Scientist: The target is a ribosomal protein S18 acetylase RimI-like enzyme from Hyphomicrobiales.

Target sequence: MPTLNRERGAEVEQNSQIGPAGPDDFPAIRALCNGFLDWCRSRYGENAWFVDRYYTPEQWASLLNSLPRIHAAPDGEILVARLDGKVVGCVMMQRIDKHTCEMKRMFIGPEGRGLGLGRRLAETLVRVAAERGYTTMRLDTGRNHDEALRLYRSLGFMEITPYYEAPPELRNHLVFMEASLAA

Starting minibinder: MYEEYRRRLLQIFYGDMPEALREFLEAIRRGDKEAMREAYKRLREEPSLMPEQRGYLRSIFKELMEE

This is the structural model for those sequences.
């Protein structure tokens, strides 16, 4: 019986896993974060200078070294997507207050793109947040991130007014969204 | 209560601890809301803070003033 090429979606589900990050995953997670920052630079073109101004190398390095503490359970969470055992994507949660959390750092590397892993990461994080007792999840994303915006809307996120003061040069490039979490 | 706010603040300020953060934490430990306001004014202006970190800080400050 020849292998059916149209079953690629089912094969990806069999060969992929979503779960909490372990200590050994952090080199890969940092690489994903760096890749995302580089992607942002390429996306803004001649305006890329404000990406570096907004995320100085020192601030960025401190952030990457602190991710396990910043997003530690139970207040937070770091989820990874593995494809054939290799980390190819991540998403993180951070507490804003007693009832509200934030989805942060949804990054899918080149090897994980086009496979539905972003949706699976987001769905899993929403479920985790609800189980932790949060009633609201927020996020920000780029206005030109059409696929991400479409994904978030399909999960019940709606555009809201900004919940933090972005620099003027970024303000028009960001969309802030919020979803009510089913208890 | 102090330990919860200390934990959350150290998740915001993961590099070197600014002097204003130490002052803010001390005010929280004492329950001194006026000292909290004074330290917060200085702390929110820390040049090392990213905008989203300022947002988390503001949420903590609002909670403290409501208690």
């Amino acid at each position: 019986m020849p292998t059916l090429n149209r079953e690629r979606g089912a094969e990806v589900e069999q060969n992929s896993q979503i779960g909490p990050a372990g200590p050994d995953d952090f080199p890969a997670i940092r690489a994903l974060c760096n890749g995302f920052l580089d992607w942002c630079r390429s996306r803004y073109g001649e305006n890329a200078w404000f990406v570096d101004r907004y995320y100085t190398p020192e601030q960025w390095a401190s952030l990457l070294n602190s991710l396990p503490r910043i997003h530690a359970a139970p207040d937070g969470e770091i989820l990874v997507a593995r494809l054939d055992g290799k980390v190819v994507g991540c998403v993180m949660m951070q507490r804003i207050d007693k009832h509200t959390c934030e989805m942060k750092r949804m990054f899918i590397g080149p090897e994980g793109r086009g496979l539905g892993l972003g949706r699976r990461l987001a769905e899993t994080l929403v479920r985790v947040a609800a189980e932790r007792g949060y009633t609201t999840m927020r996020l920000d994303t780029g206005r030109n991130h059409d696929e991400a915006l479409r994904l978030y809307r399909s999960l019940g996120f709606m555009e809201i007014t900004p919940y933090y003061e972005a620099p003027p040069e970024l303000r028009n490039h960001l969309v802030f969204m919020e979803a009510s979490l089913a208890a | 209560m102090y330990e919860e706010y200390r934990r959350r603040l150290l998740q915001i300020f993961y590099g070197d601890m600014p002097e204003a953060l130490r002052e803010f934490l001390e005010a929280i430990r004492r329950g001194d809301k006026e000292a909290m306001r004074e330290a917060y004014k200085r702390l929110r202006e820390e040049p090392s803070l990213m905008p989203e970190q300022r947002g988390y800080l503001r949420s903590i400050f609002k909670e403290l003033m409501e208690e």

All structures and effects on binding here are computed predictions rather than measurements.

The first round mutates the binder with M17P, L25I and E45R. How would you characterise the effect?

Colleague: Favourable: predicted binding improves, and this becomes the running best. Loop position 17, position 25 in helix 2 and position 45 in helix 3 have no lasting target contact before or after, so any benefit is presumably indirect. Binder G15 gains a backbone hydrogen bond to target S66, which binder Y14 stops touching, and binder M50 now meets target Y54.

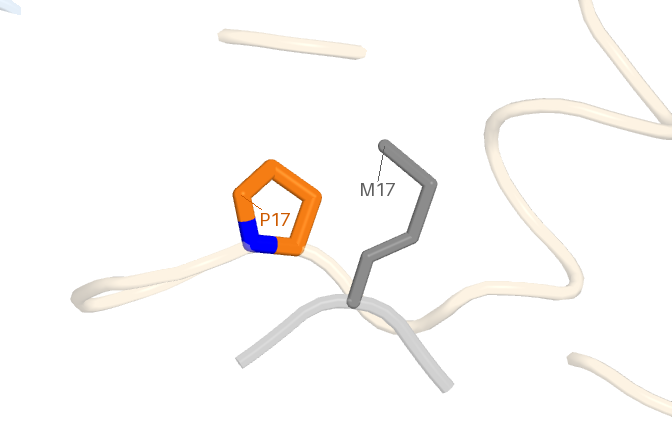
M17P, with the old side chain gray and the new one orange; target residues, blue in close-ups, are too distant to appear. Throughout, dashed lines are the polar contacts of just the one model drawn; the discussion ignores those that don't recur across predictions.

Scientist: With E4D, Y14H and M50H, does it bind more tightly or more loosely than the running best?

Colleague: Far more loosely, by prediction, so they are dropped. In helix 1, binder E4 trades a salt bridge with target R95 for an aspartate near the similarly charged target D75. Both loop histidines keep their predecessors' target partners: S62, L63 and I70 for position 14, Y54 and Y55 for position 50. Repulsion could contribute, as could putting more polar rings against largely hydrophobic surfaces.

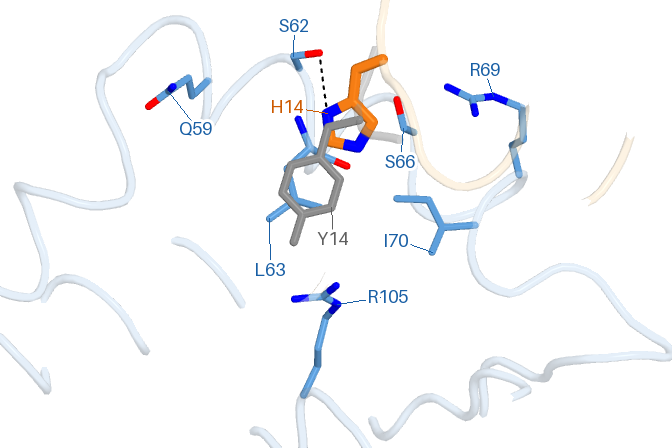
Y14H among target Q59, S62, L63, S66, R69, I70 and R105.

Scientist: Could S59A and E67L weaken the interaction?

Colleague: Unlikely; they are predicted to strengthen it, and both are kept. Binder position 59 in helix 4 only grazes target I96 either way, and the terminal residue 67 has no regular partner. Alanine generally favours helices more than serine does, but the contacts don't explain the gain.

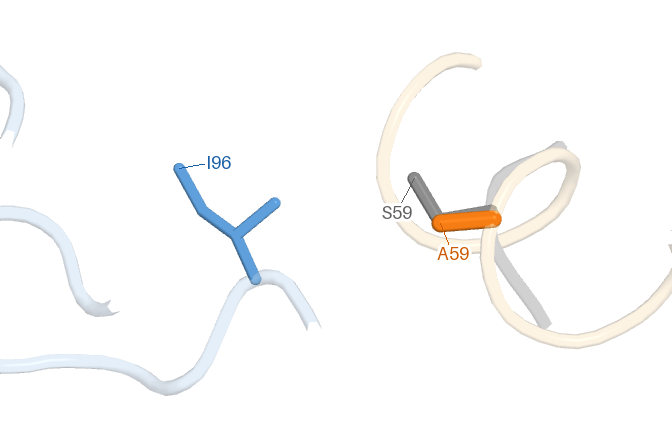
S59A beside target I96.

Scientist: What do Q11M and I12L do to binding?

Colleague: They greatly weaken predicted binding and are discarded. Binder Q11, in helix 1, hydrogen-bonds to the backbone of target R69 and A72, and through its own backbone to target Q94. Methionine retains only the packing against target I70, which suggests the glutamine amide matters. Position 12 also loses its light touch on target Q94.

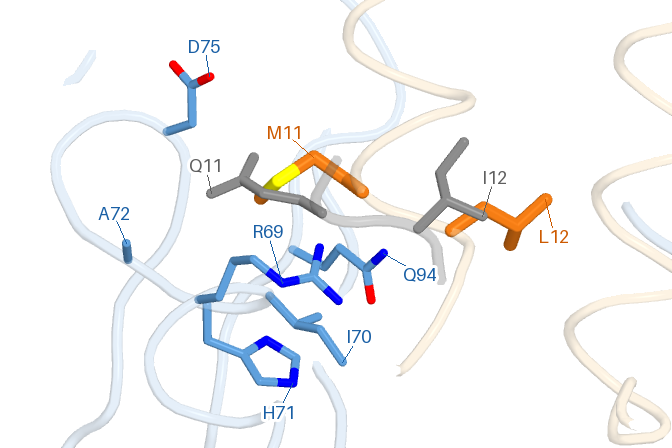
Q11M and I12L with target R69, I70, H71, A72, D75 and Q94.

Scientist: Characterise the effect of E52A and E63D.

Colleague: Very unfavourable: predicted binding suffers badly, so neither stays. Both sit in helix 4, where binder E52 forms a salt bridge with target K104 and rests on target Y164, while binder E63 lies near the acidic target D97. Alanine cannot make that bridge, but the variant has no reliable placement from which to read new contacts.

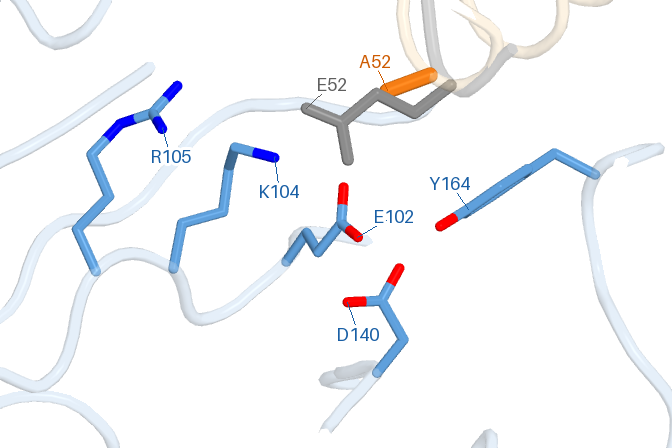
E52A overlaid on the earlier pose, with target E102, K104, R105, D140 and Y164.

Scientist: Is binding tighter or looser with Q11F and A59E?

Colleague: Much looser in the model, so the running best stands. Binder F11 lies against target I70 and D75 but makes none of glutamine's hydrogen bonds, and the ring may be poor compensation. Position 59 goes from brushing target I96 to brushing target Y163, and its new charge could share the blame.

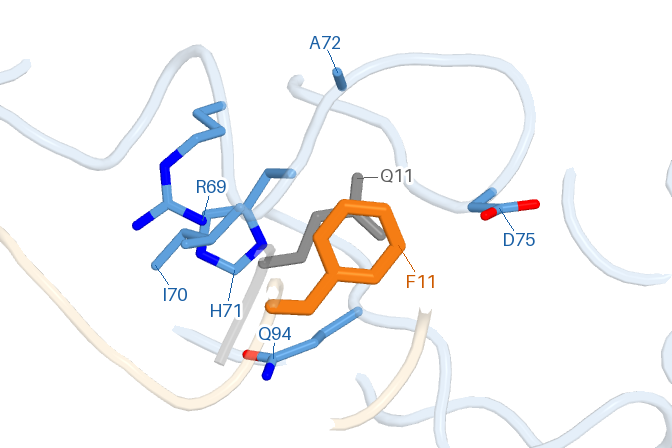
Q11F with target R69, I70, H71, A72, D75 and Q94.

Scientist: Could R7I and R8M weaken the interaction?

Colleague: Yes, a large loss is predicted, and both helix 1 arginines stay. Isoleucine gives up binder R7's salt bridge with target D75. Methionine at position 8 keeps the packing on target R95 without arginine's like charge, and binder E63 gains a bridge to that same residue. Those changes look helpful, so the lost bridge is the likelier culprit.

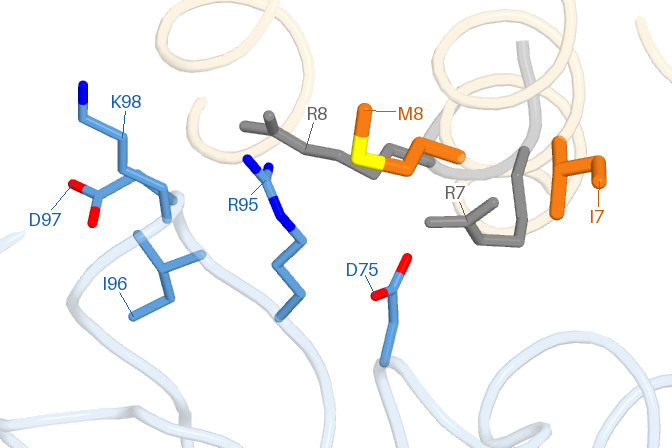
R7I and R8M with target D75, R95, I96, D97 and K98.

Scientist: What happens to binding with L21A and R54K?

Colleague: It is predicted to strengthen, and both mutations join the running best. Neither binder position 21 in helix 2 nor 54 in helix 4 consistently touches the target, before or after, so their contacts offer no explanation.

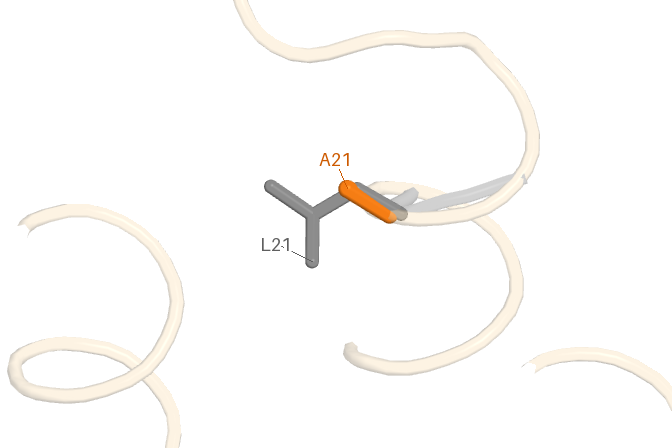
L21A, with no target residue near enough to draw.

Scientist: How would you describe the effect of E52A with A59L?

Colleague: Strongly unfavourable for predicted binding, so the pair is rejected. In the running best, binder E52 leans on target Y164, now without the salt bridge, and binder A59 sits against target D97. Alanine may remove useful packing and leucine may crowd its neighbour, but the variant's position is too uncertain to tell. Both rounds with E52A end this way, though neither isolates it.

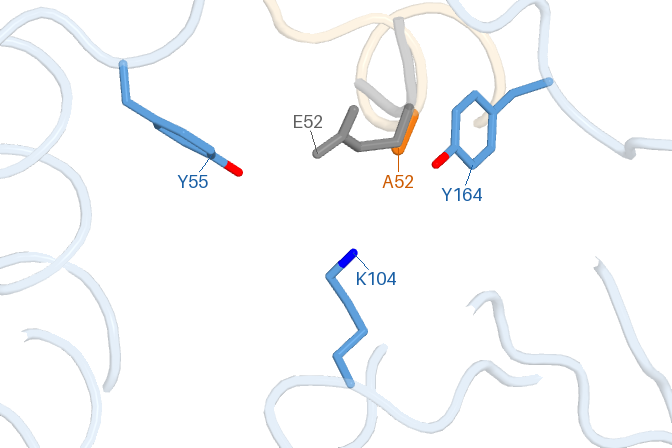
E52A overlaid on the earlier pose, with target Y55, K104 and Y164.

Scientist: Do L10E, A21L and A59S tighten or loosen binding?

Colleague: They are predicted to loosen it sharply, and none is kept. Binder position 10, in helix 1, retains its backbone hydrogen bond to target R69. The other mutations restore starting residues: L21 still lacks a steady partner, and S59 leaves target D97 to skim target I96. Binder Y56 also loses its packing on target E102 and its bond to target K104. The individual effects can't be separated.

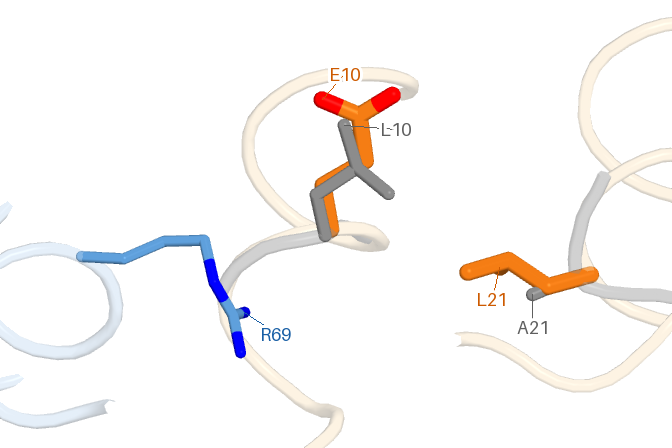
L10E and A21L, with target R69.

Scientist: Might I12H and F13Y weaken the interaction?

Colleague: Yes, severely, according to the prediction, so they are set aside. Their own contacts don't show why: position 12 still grazes target Q94, and loop position 13 keeps its backbone bond to target R69. However, binder Q11 loses its bond to target R69, and binder G15 its bonds to target S66 and R69, so the loop may be seated differently.

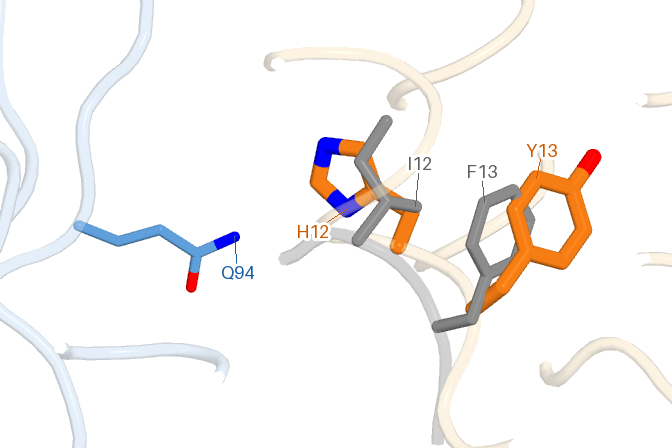
I12H and F13Y, with target Q94.

Scientist: What do L10G and E63Y do?

Colleague: They weaken modelled binding substantially and aren't carried forward. Glycine preserves the backbone bond to target R69 but may destabilise helix 1. Tyrosine removes binder E63's like charge beside target D97, but also its hydrogen bond to the backbone of target K98, and finds no stable replacement. Binder G15 and Y56 lose contacts too.

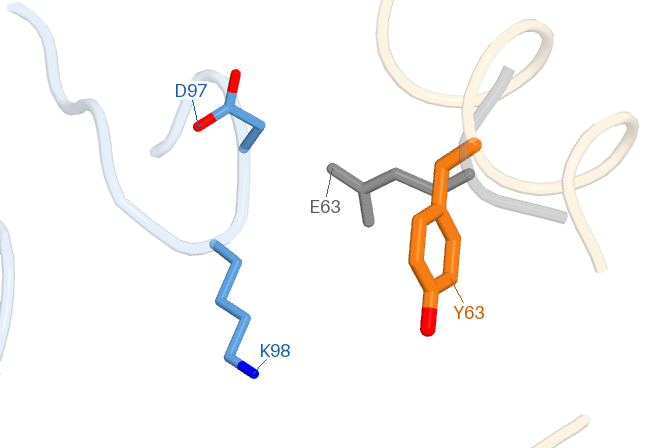
E63Y with target D97 and K98.

Scientist: Characterise the effect of Q11R and Y14M.

Colleague: Highly unfavourable: computed binding drops steeply, leaving the running best unchanged. Binder R11 gains a salt bridge with target D75 and lies against target R69 and I70, but loses glutamine's hydrogen bonds. Binder M14 keeps touching target S62 and L63 and adds a backbone bond to the serine, yet misses target I70. The new contacts apparently don't make up for the old.

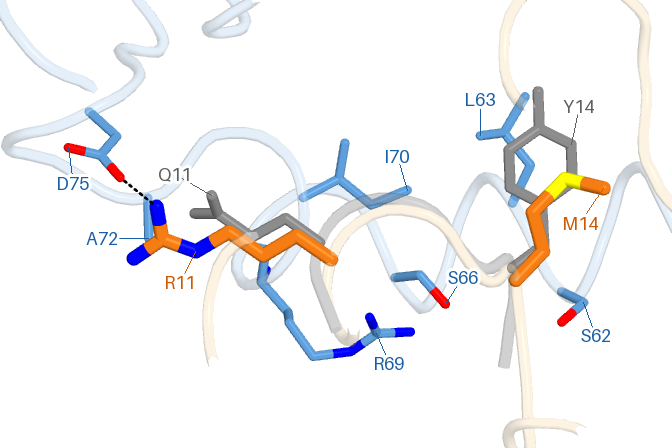
Q11R and Y14M with target S62, L63, S66, R69, I70, A72 and D75.

Scientist: With F13V and Y14W, is the hold tighter or looser?

Colleague: Looser in the prediction, though by less than in the other losing rounds, and neither is adopted. Binder V13 maintains the backbone bond to target R69. Tryptophan keeps tyrosine's partners and also reaches target Y55 and Q59. Extra contact evidently guarantees nothing: the larger ring may fit less well, or valine may support the loop poorly.

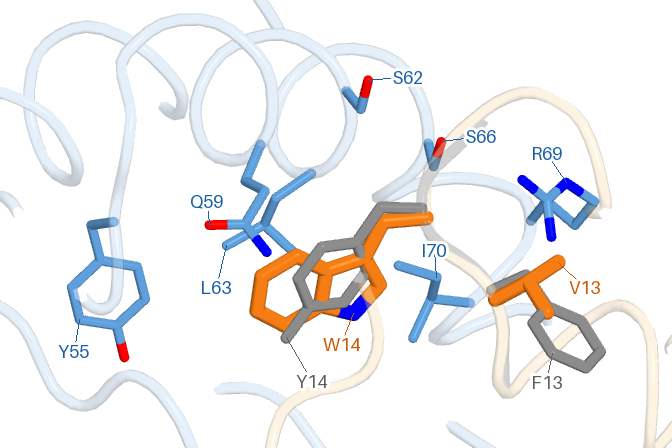
F13V and Y14W with target Y55, Q59, S62, L63, S66, R69 and I70.

Scientist: Could E52D and Y56E weaken the interaction?

Colleague: Yes, they are expected to weaken it greatly, and both are dropped. Binder Y56, in helix 4, nestles against target Q94, I96 and E102 and hydrogen-bonds to target Q94, E102 and K104. Glutamate would remove the ring and put one acid beside another, while the shorter D52 might fall short of target Y164. This is inference, since the variant settles into no dependable pose.

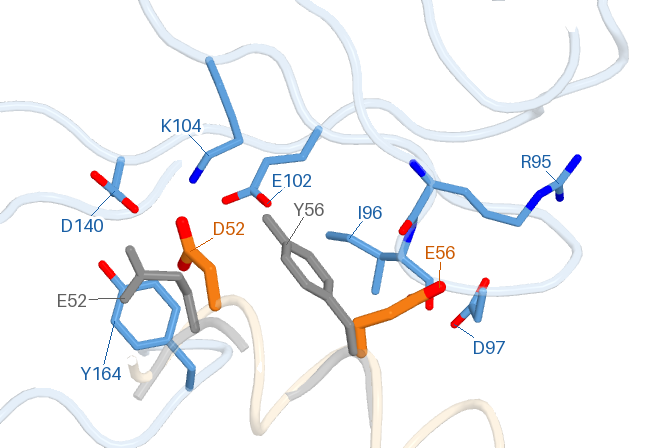
E52D and Y56E overlaid on the earlier pose, with target R95, I96, D97, E102, K104, D140 and Y164.

Scientist: What does Q11M with F13L do to binding?

Colleague: Predicted binding becomes far weaker, so the running best stays. Binder L13 retains the backbone bond to target R69, but M11 exchanges glutamine's hydrogen bonds and packing for glancing contacts with target R69, I70, A72, D75 and Q94. That again points to the amide, although position 11 never changes alone.

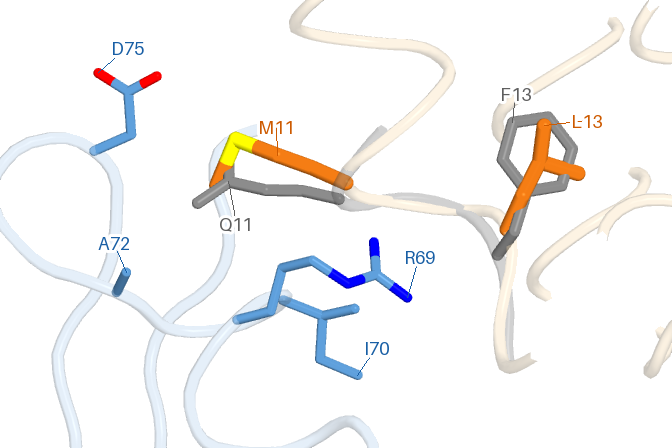
Q11M and F13L with target R69, I70, A72 and D75.

Scientist: Which design is best overall?

Colleague: The one carrying M17P, L21A, L25I, E45R, R54K, S59A and E67L, which is predicted to bind far better than the start, with a confidently modelled interface.

Final sequence: MYEEYRRRLLQIFYGDPPEAAREFIEAIRRGDKEAMREAYKRLRREPSLMPEQKGYLRAIFKELMEL

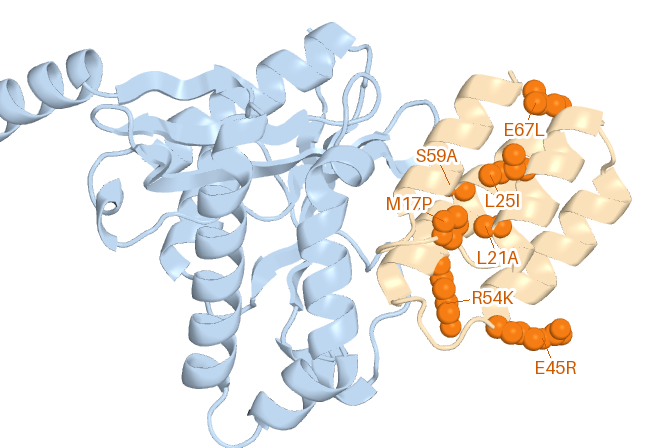
The final complex, with the target pale blue, the binder pale orange and side chains that differ from the start as orange spheres.

Scientist: What does this target want from a binder?

Colleague: The predictions favour an arginine at binder position 7 to pair with target D75, a glutamine at 11 to bond with the backbone of target R69 and A72, and a tyrosine at 14 against target S62, L63 and I70. Around these, the backbone of binder L10, F13 and G15 holds target R69.

Further along, they favour nonpolar binder M50 and P51 against target Y54, Y55, Y164 and P167, a glutamate at 52 against target Y164, and a tyrosine at 56 that both packs and hydrogen-bonds around target Q94, E102 and K104. A small alanine seems to suit position 59.

Mutations always come in groups here, so each preference is an inference. Still, the predictions argue against trading binder Q11's hydrogen bonds for bulk or charge, removing R7's charge, shortening E52, or replacing Y14 or Y56. The predicted gains all come from changing residues with little or no target contact while leaving those anchors in place.